# Edits to a minibinder against a Bordetella monooxygenase

The target was the antibiotic biosynthesis monooxygenase of Bordetella genomosp. 1.

Target sequence: MTSSLVSKIAVLKARPGQGEALKQALLPLVRDTRAEPGNLEYVLLRDTVNTDDFYVREVFQDDAAFAAHGNAAHFQRFLALSGPLMQGPITLIDVAVIA

Starting 74-residue binder: SELDERAREFMELLREAAAELGLTVELVFKPSKDGDEIIIEATYTGDDERWEDIYVFDKDRPVLIEYFSYRLDQ

All structures and binding changes came from computational predictions, and none was measured.

## p.Tyr44Leu

Tyr44, on the binder's second strand, packed against target Pro84. With p.Tyr44Leu, predicted binding came out weaker than for the starting design, which remained the reference (the best design so far). The mutant could not be placed reliably on the target. Aromatic rings stack well against proline, and leucine probably could not replace that flat surface.

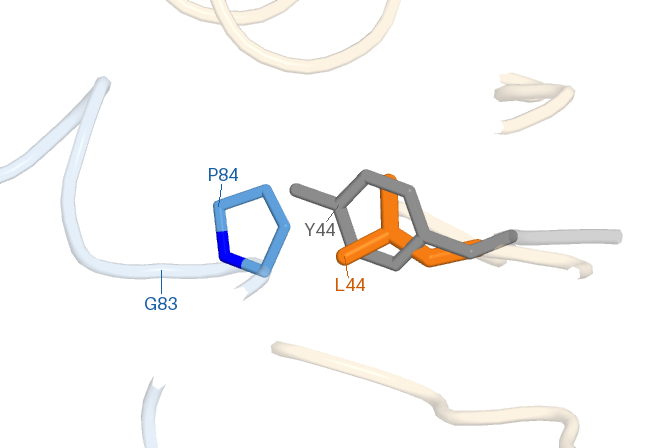
Binder edit p.Tyr44Leu near target Gly83 and Pro84, with the old side chain in gray, the new one in orange and target residues in blue. The close-ups each come from a single predicted structure, whose polar contacts are dashed; the text goes by what most predictions agree on, which may be fewer bonds.

## p.Ala17Gly

Ala17, in the binder's first helix, lay against target Leu81 and Pro84. The edit made predicted binding weaker and was discarded. The mutant's position on the target was uncertain. Glycine removes a methyl group and tends to destabilize helices, and either effect could have contributed.

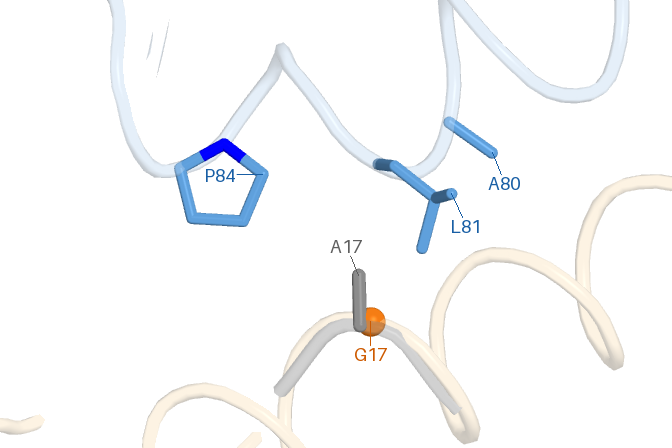
Binder edit p.Ala17Gly near target Ala80, Leu81 and Pro84.

## p.Asp53Val

Asp53, on the binder's third strand, only grazed target Gly83 and Pro84. With p.Asp53Val, predicted binding improved greatly, and this mutant became the reference.

Valine touched the same residues just as lightly, but the binder shifted. Its Leu13 moved from target Ala80 to Gln76, Ala17 gained Ala80, and Glu20 gained Leu81. Binder Leu21 left target Pro84, and Tyr67 left Gly88. The benefit may have come from removing a charge beside a nonpolar patch, where shedding water is costly, or from valine's preference for strands.

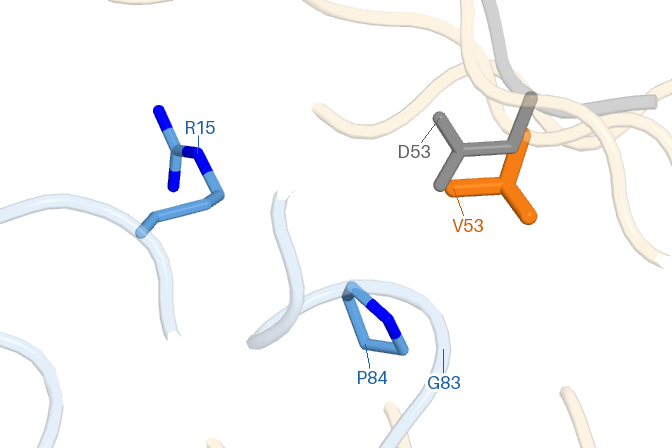
Binder edit p.Asp53Val near target Arg15, Gly83 and Pro84.

## p.Phe10Leu

Phe10, in the binder's first helix, rested on target Leu79 and Ala80. The edit appeared to hurt predicted binding and was not kept. Leu10 merely brushed target Gln76, and the binder shifted. Binder Tyr67 gained a hydrogen bond to the backbone of target Met86, while Phe68 and Tyr70 lost contacts. Hydrophobicity alone was apparently insufficient without the size and shape of the ring.

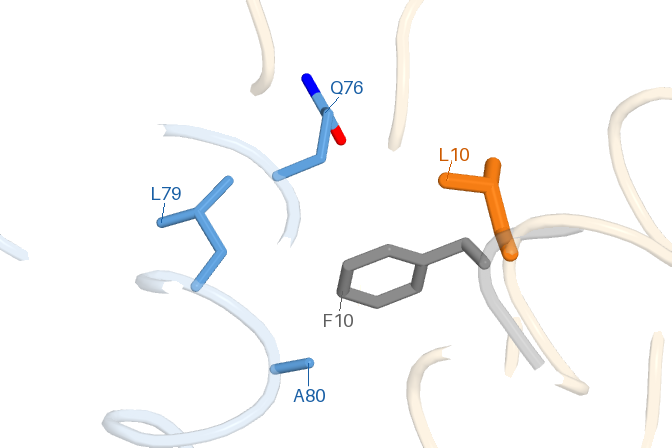
Binder edit p.Phe10Leu near target Gln76, Leu79 and Ala80.

## p.Trp51Met

Trp51, on the binder's third strand, packed against target Arg15 and Pro84 and hydrogen-bonded to the Pro84 backbone. With p.Trp51Met, predicted binding came out about equal to that of the reference, which was retained. Methionine kept both packing partners but lost the hydrogen bond, suggesting that the bond added little as long as the surface stayed covered.

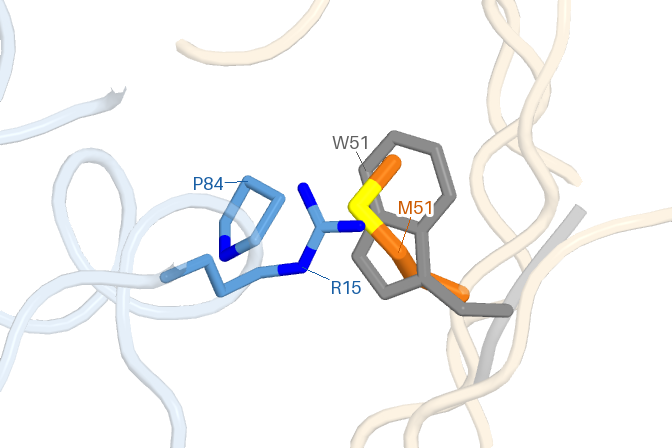
Binder edit p.Trp51Met near target Arg15 and Pro84.

## p.Val63Ser

Val63, in a binder loop, touched target Gly70. The edit made no appreciable difference to predicted binding and was set aside. Ser63 kept that contact and added target Asn71, including a backbone hydrogen bond. Binder Ile65 and Tyr67 gained packing while Phe68 and Tyr70 lost some, so the changes may have offset one another.

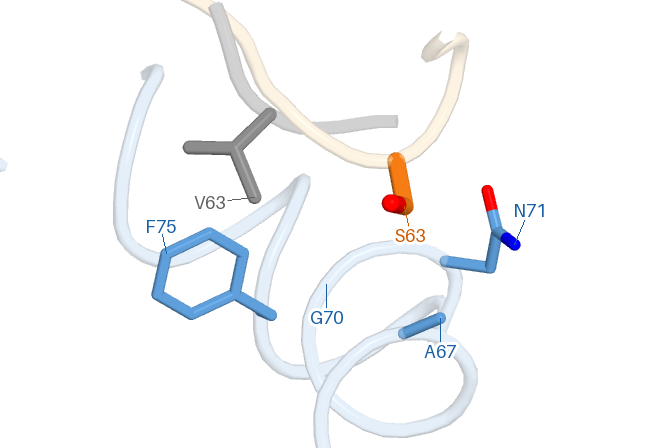
Binder edit p.Val63Ser near target Ala67, Gly70, Asn71 and Phe75.

## p.Glu66Gln

Glu66, on the binder's fourth strand, made glancing contact with target Leu79, Pro89 and Ile90. With p.Glu66Gln, computed binding held steady, and the reference stood. Glutamine found no lasting partner, and binder Tyr70 left target Arg15. The glutamate's charge and light contacts evidently mattered little.

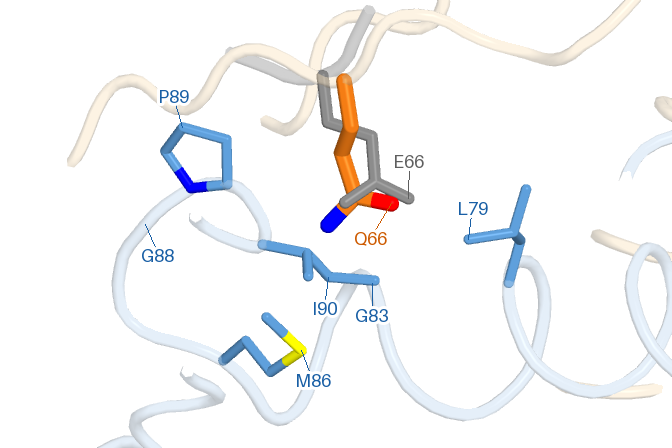
Binder edit p.Glu66Gln near target Leu79, Gly83, Met86, Gly88, Pro89 and Ile90.

## p.Glu49Lys

Glu49, on the binder's third strand, formed a salt bridge with target Arg15. The edit seemed neutral for predicted binding and was not adopted. Lysine put a positive charge near the arginine, and binder Tyr70 lost its packing there. The contacts did not explain this tolerance, although water can screen charges on flexible surface side chains.

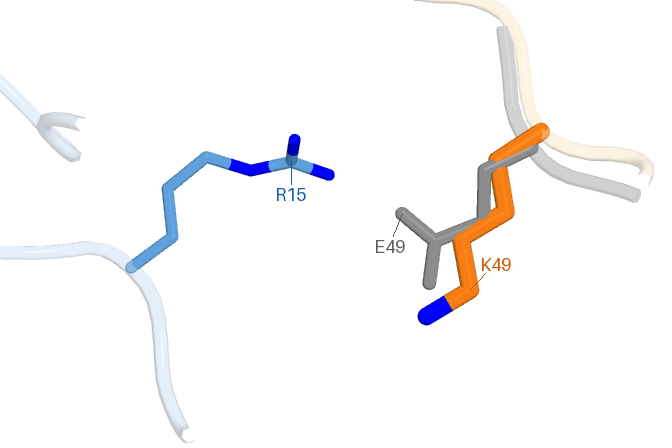
Binder edit p.Glu49Lys near target Arg15.

## p.Pro62Thr

Pro62, in a binder loop, packed against target Ala67 and Asn71. With p.Pro62Thr, modelled binding roughly matched that of the reference, which stayed in place. Threonine only skimmed target Asn71 and Gln76, and binder Glu20 lost contact with target Leu81. Neither the proline's rigidity nor its packing appeared essential.

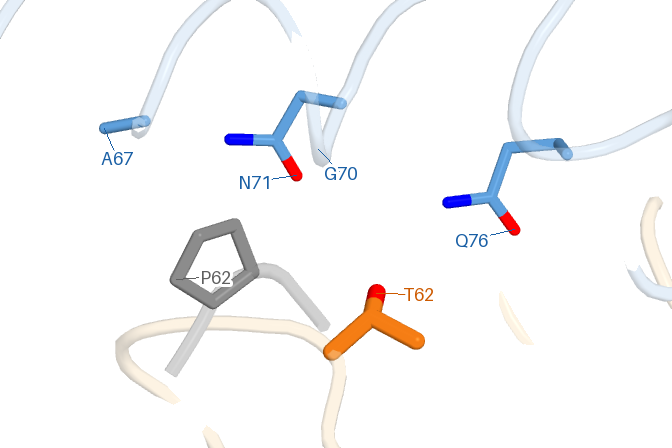
Binder edit p.Pro62Thr near target Ala67, Gly70, Asn71 and Gln76.

## p.Tyr55Phe

Tyr55, on the binder's third strand, lightly touched target Leu79, Ala80, Gly83 and Pro84. The edit left predicted binding essentially unchanged and was not carried forward. Phenylalanine settled against Gly83, whose lack of a side chain lets a ring approach the backbone. The tyrosine hydroxyl was apparently dispensable.

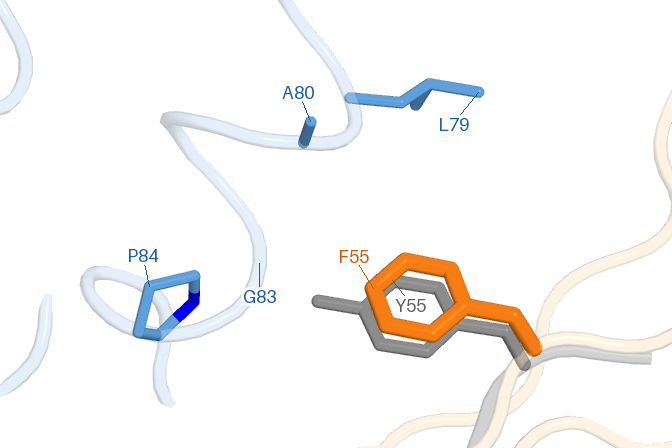
Binder edit p.Tyr55Phe near target Leu79, Ala80, Gly83 and Pro84.

## p.Pro62Val

This edit replaced the same binder loop proline, which lay against target Ala67 and Asn71. With p.Pro62Val, predicted binding held level, and the reference was kept. Valine retained only Asn71, while binder Phe68 left target Gly83 and Gly88, and Tyr70 left Arg15. Similar results for polar threonine and nonpolar valine suggested that this position contributed little.

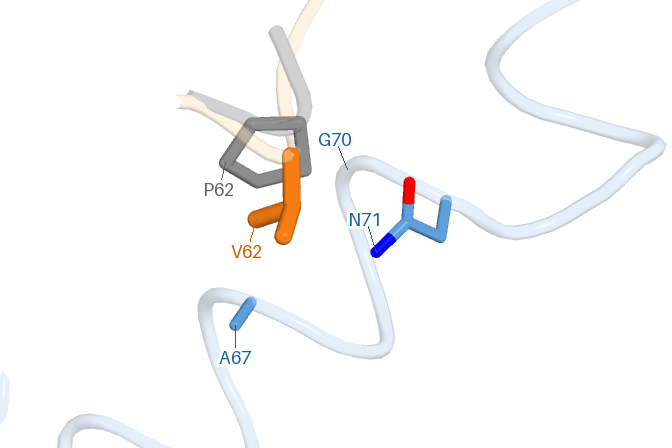
Binder edit p.Pro62Val near target Ala67, Gly70 and Asn71.

## p.Glu20Gln

Glu20, in the binder's first helix, leaned on target Leu81. The edit appeared to have no effect on predicted binding and was dropped. Glutamine packed against the same leucine, so the contact probably relied on the methylene groups that both side chains share, regardless of charge.

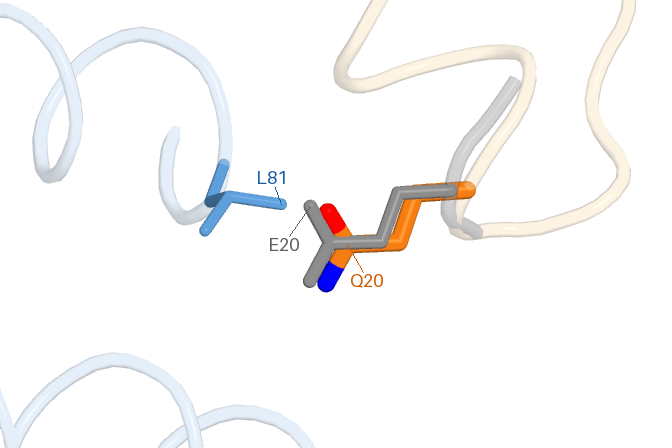
Binder edit p.Glu20Gln near target Leu81.

## p.Phe10Gln

This edit placed a polar side chain at binder Phe10, whose ring covered target Leu79 and Ala80. With p.Phe10Gln, predicted binding came out weaker than for the reference, which was retained. Like leucine, glutamine made only faint contact with target Gln76. Binder Tyr67 gained packing, while Phe68 and Tyr70 lost some. Similar losses had been tolerated in other mutants, making the missing ring contact with Leu79 and Ala80 the likelier cause.

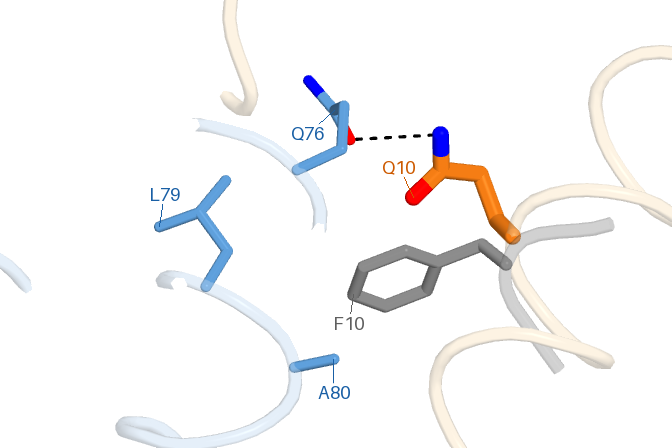
Binder edit p.Phe10Gln near target Gln76, Leu79 and Ala80.

## p.Leu14Phe

Leu14, in the binder's first helix, sat against target Ala80. The edit made computed binding weaker and was rejected. Phe14 still touched Ala80, but the binder shifted, and its Phe10, a helical turn away, lost target Leu79 and Ala80. New contacts, including a hydrogen bond from binder Tyr55 to the backbone of target Leu79, did not compensate. The bulkier side chain probably crowded Phe10 off its site.

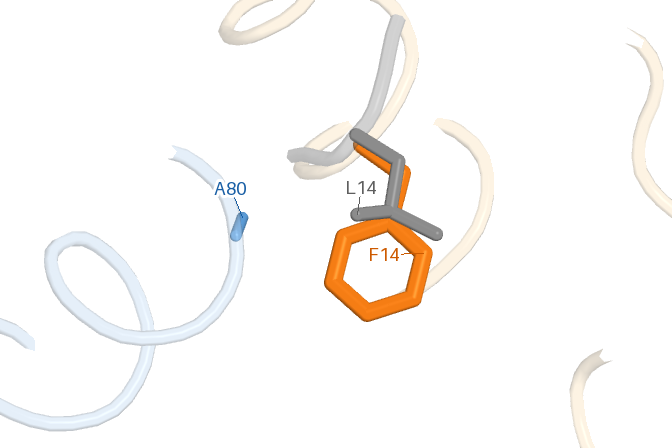
Binder edit p.Leu14Phe near target Ala80.

## p.Phe68Pro

Phe68, in a loop near the binder's C terminus, spread across target Gly83, Met86, Gln87, Gly88 and Pro89. With p.Phe68Pro, predicted binding improved, and this mutant, which also carried p.Asp53Val, became the reference.

Proline made no persistent contact with the target. Instead, binder Ile65 packed against target Leu79, while Tyr67 packed against Met86 and hydrogen-bonded to the Gly83 backbone. Removing the phenyl ring may have made room for Tyr67, and proline's restricted backbone may have helped hold it there.

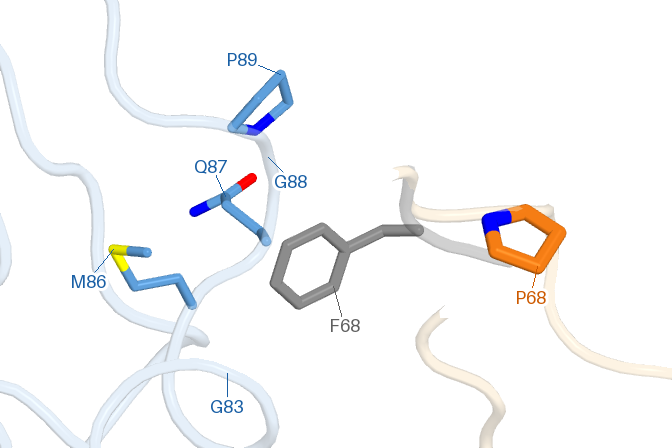
Binder edit p.Phe68Pro near target Gly83, Met86, Gln87, Gly88 and Pro89.

## p.Leu14Val

Binder Leu14 still packed against target Ala80 in the new reference. The edit seemed neutral for predicted binding and was not kept. Valine preserved the contact, and binder Val63 gained packing against target Leu79. Together with the phenylalanine mutant, this suggested that the position tolerated a smaller aliphatic side chain more readily than a bulky ring.

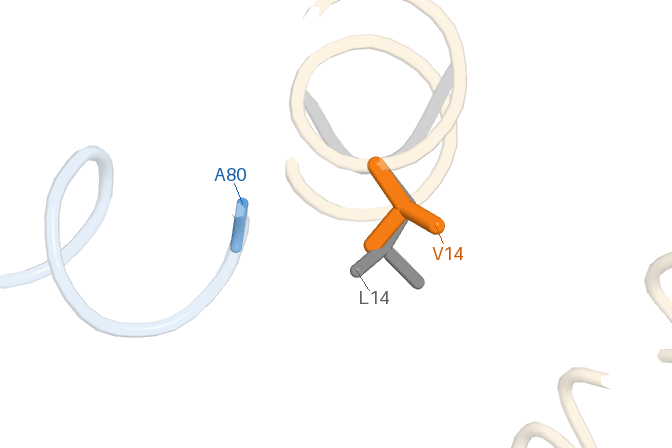
Binder edit p.Leu14Val near target Ala80.

## Final design and target preferences

The best design was p.Asp53Val/p.Phe68Pro. Its interface was modelled with confidence, and its predicted binding was far stronger than that of the starting design.

Final binder sequence: SELDERAREFMELLREAAAELGLTVELVFKPSKDGDEIIIEATYTGDDERWEVIYVFDKDRPVLIEYPSYRLDQ

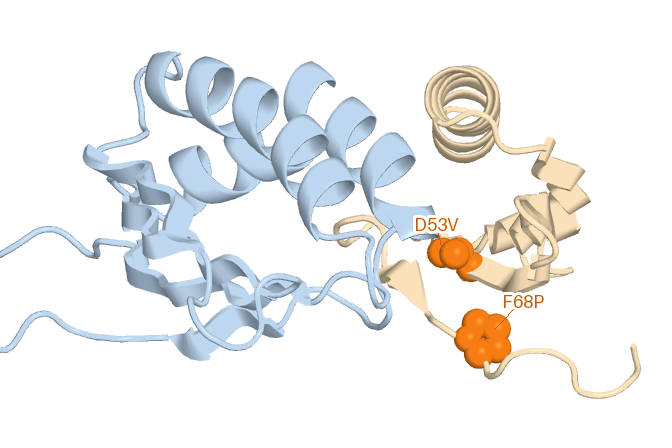
The final complex, with the target in pale blue, the binder in pale orange and the side chains that differ from the start as orange spheres.

The predictions favored largely nonpolar coverage of the target's helical surface from Gln76 to Leu85. Binder Phe10 covered target Gln76, Leu79 and Ala80, and Tyr44 lay against Pro84. Both positions appeared to need their aromatic rings. Between those sites, the predictions favored an aliphatic residue at binder position 14, facing target Ala80, and alanine over glycine at position 17, facing Ala80 and Leu81. Binder Leu13, Leu21, Leu23 and Ile65 added packing, although their importance was not tested.

Near target Gly83 and Pro84, the predictions strongly favored valine over aspartate at binder position 53. At the target's Met86–Pro89 loop, they favored proline at binder position 68, with Tyr67 supplying the packing and a hydrogen bond to the Gly83 backbone. Both retained edits thus appeared to act indirectly, with little target contact of their own.

Binder Glu49, Trp51 and Tyr70 surrounded target Arg15, but the Glu49 salt bridge and the hydrogen bond from Trp51 to Pro84 each appeared dispensable. Binder positions 20, 55, 62, 63 and 66 also tolerated the edits tried. The predictions argued against losing the ring at position 10 or 44, adding a bulky ring at 14, placing glycine at 17, or leaving aspartate at 53.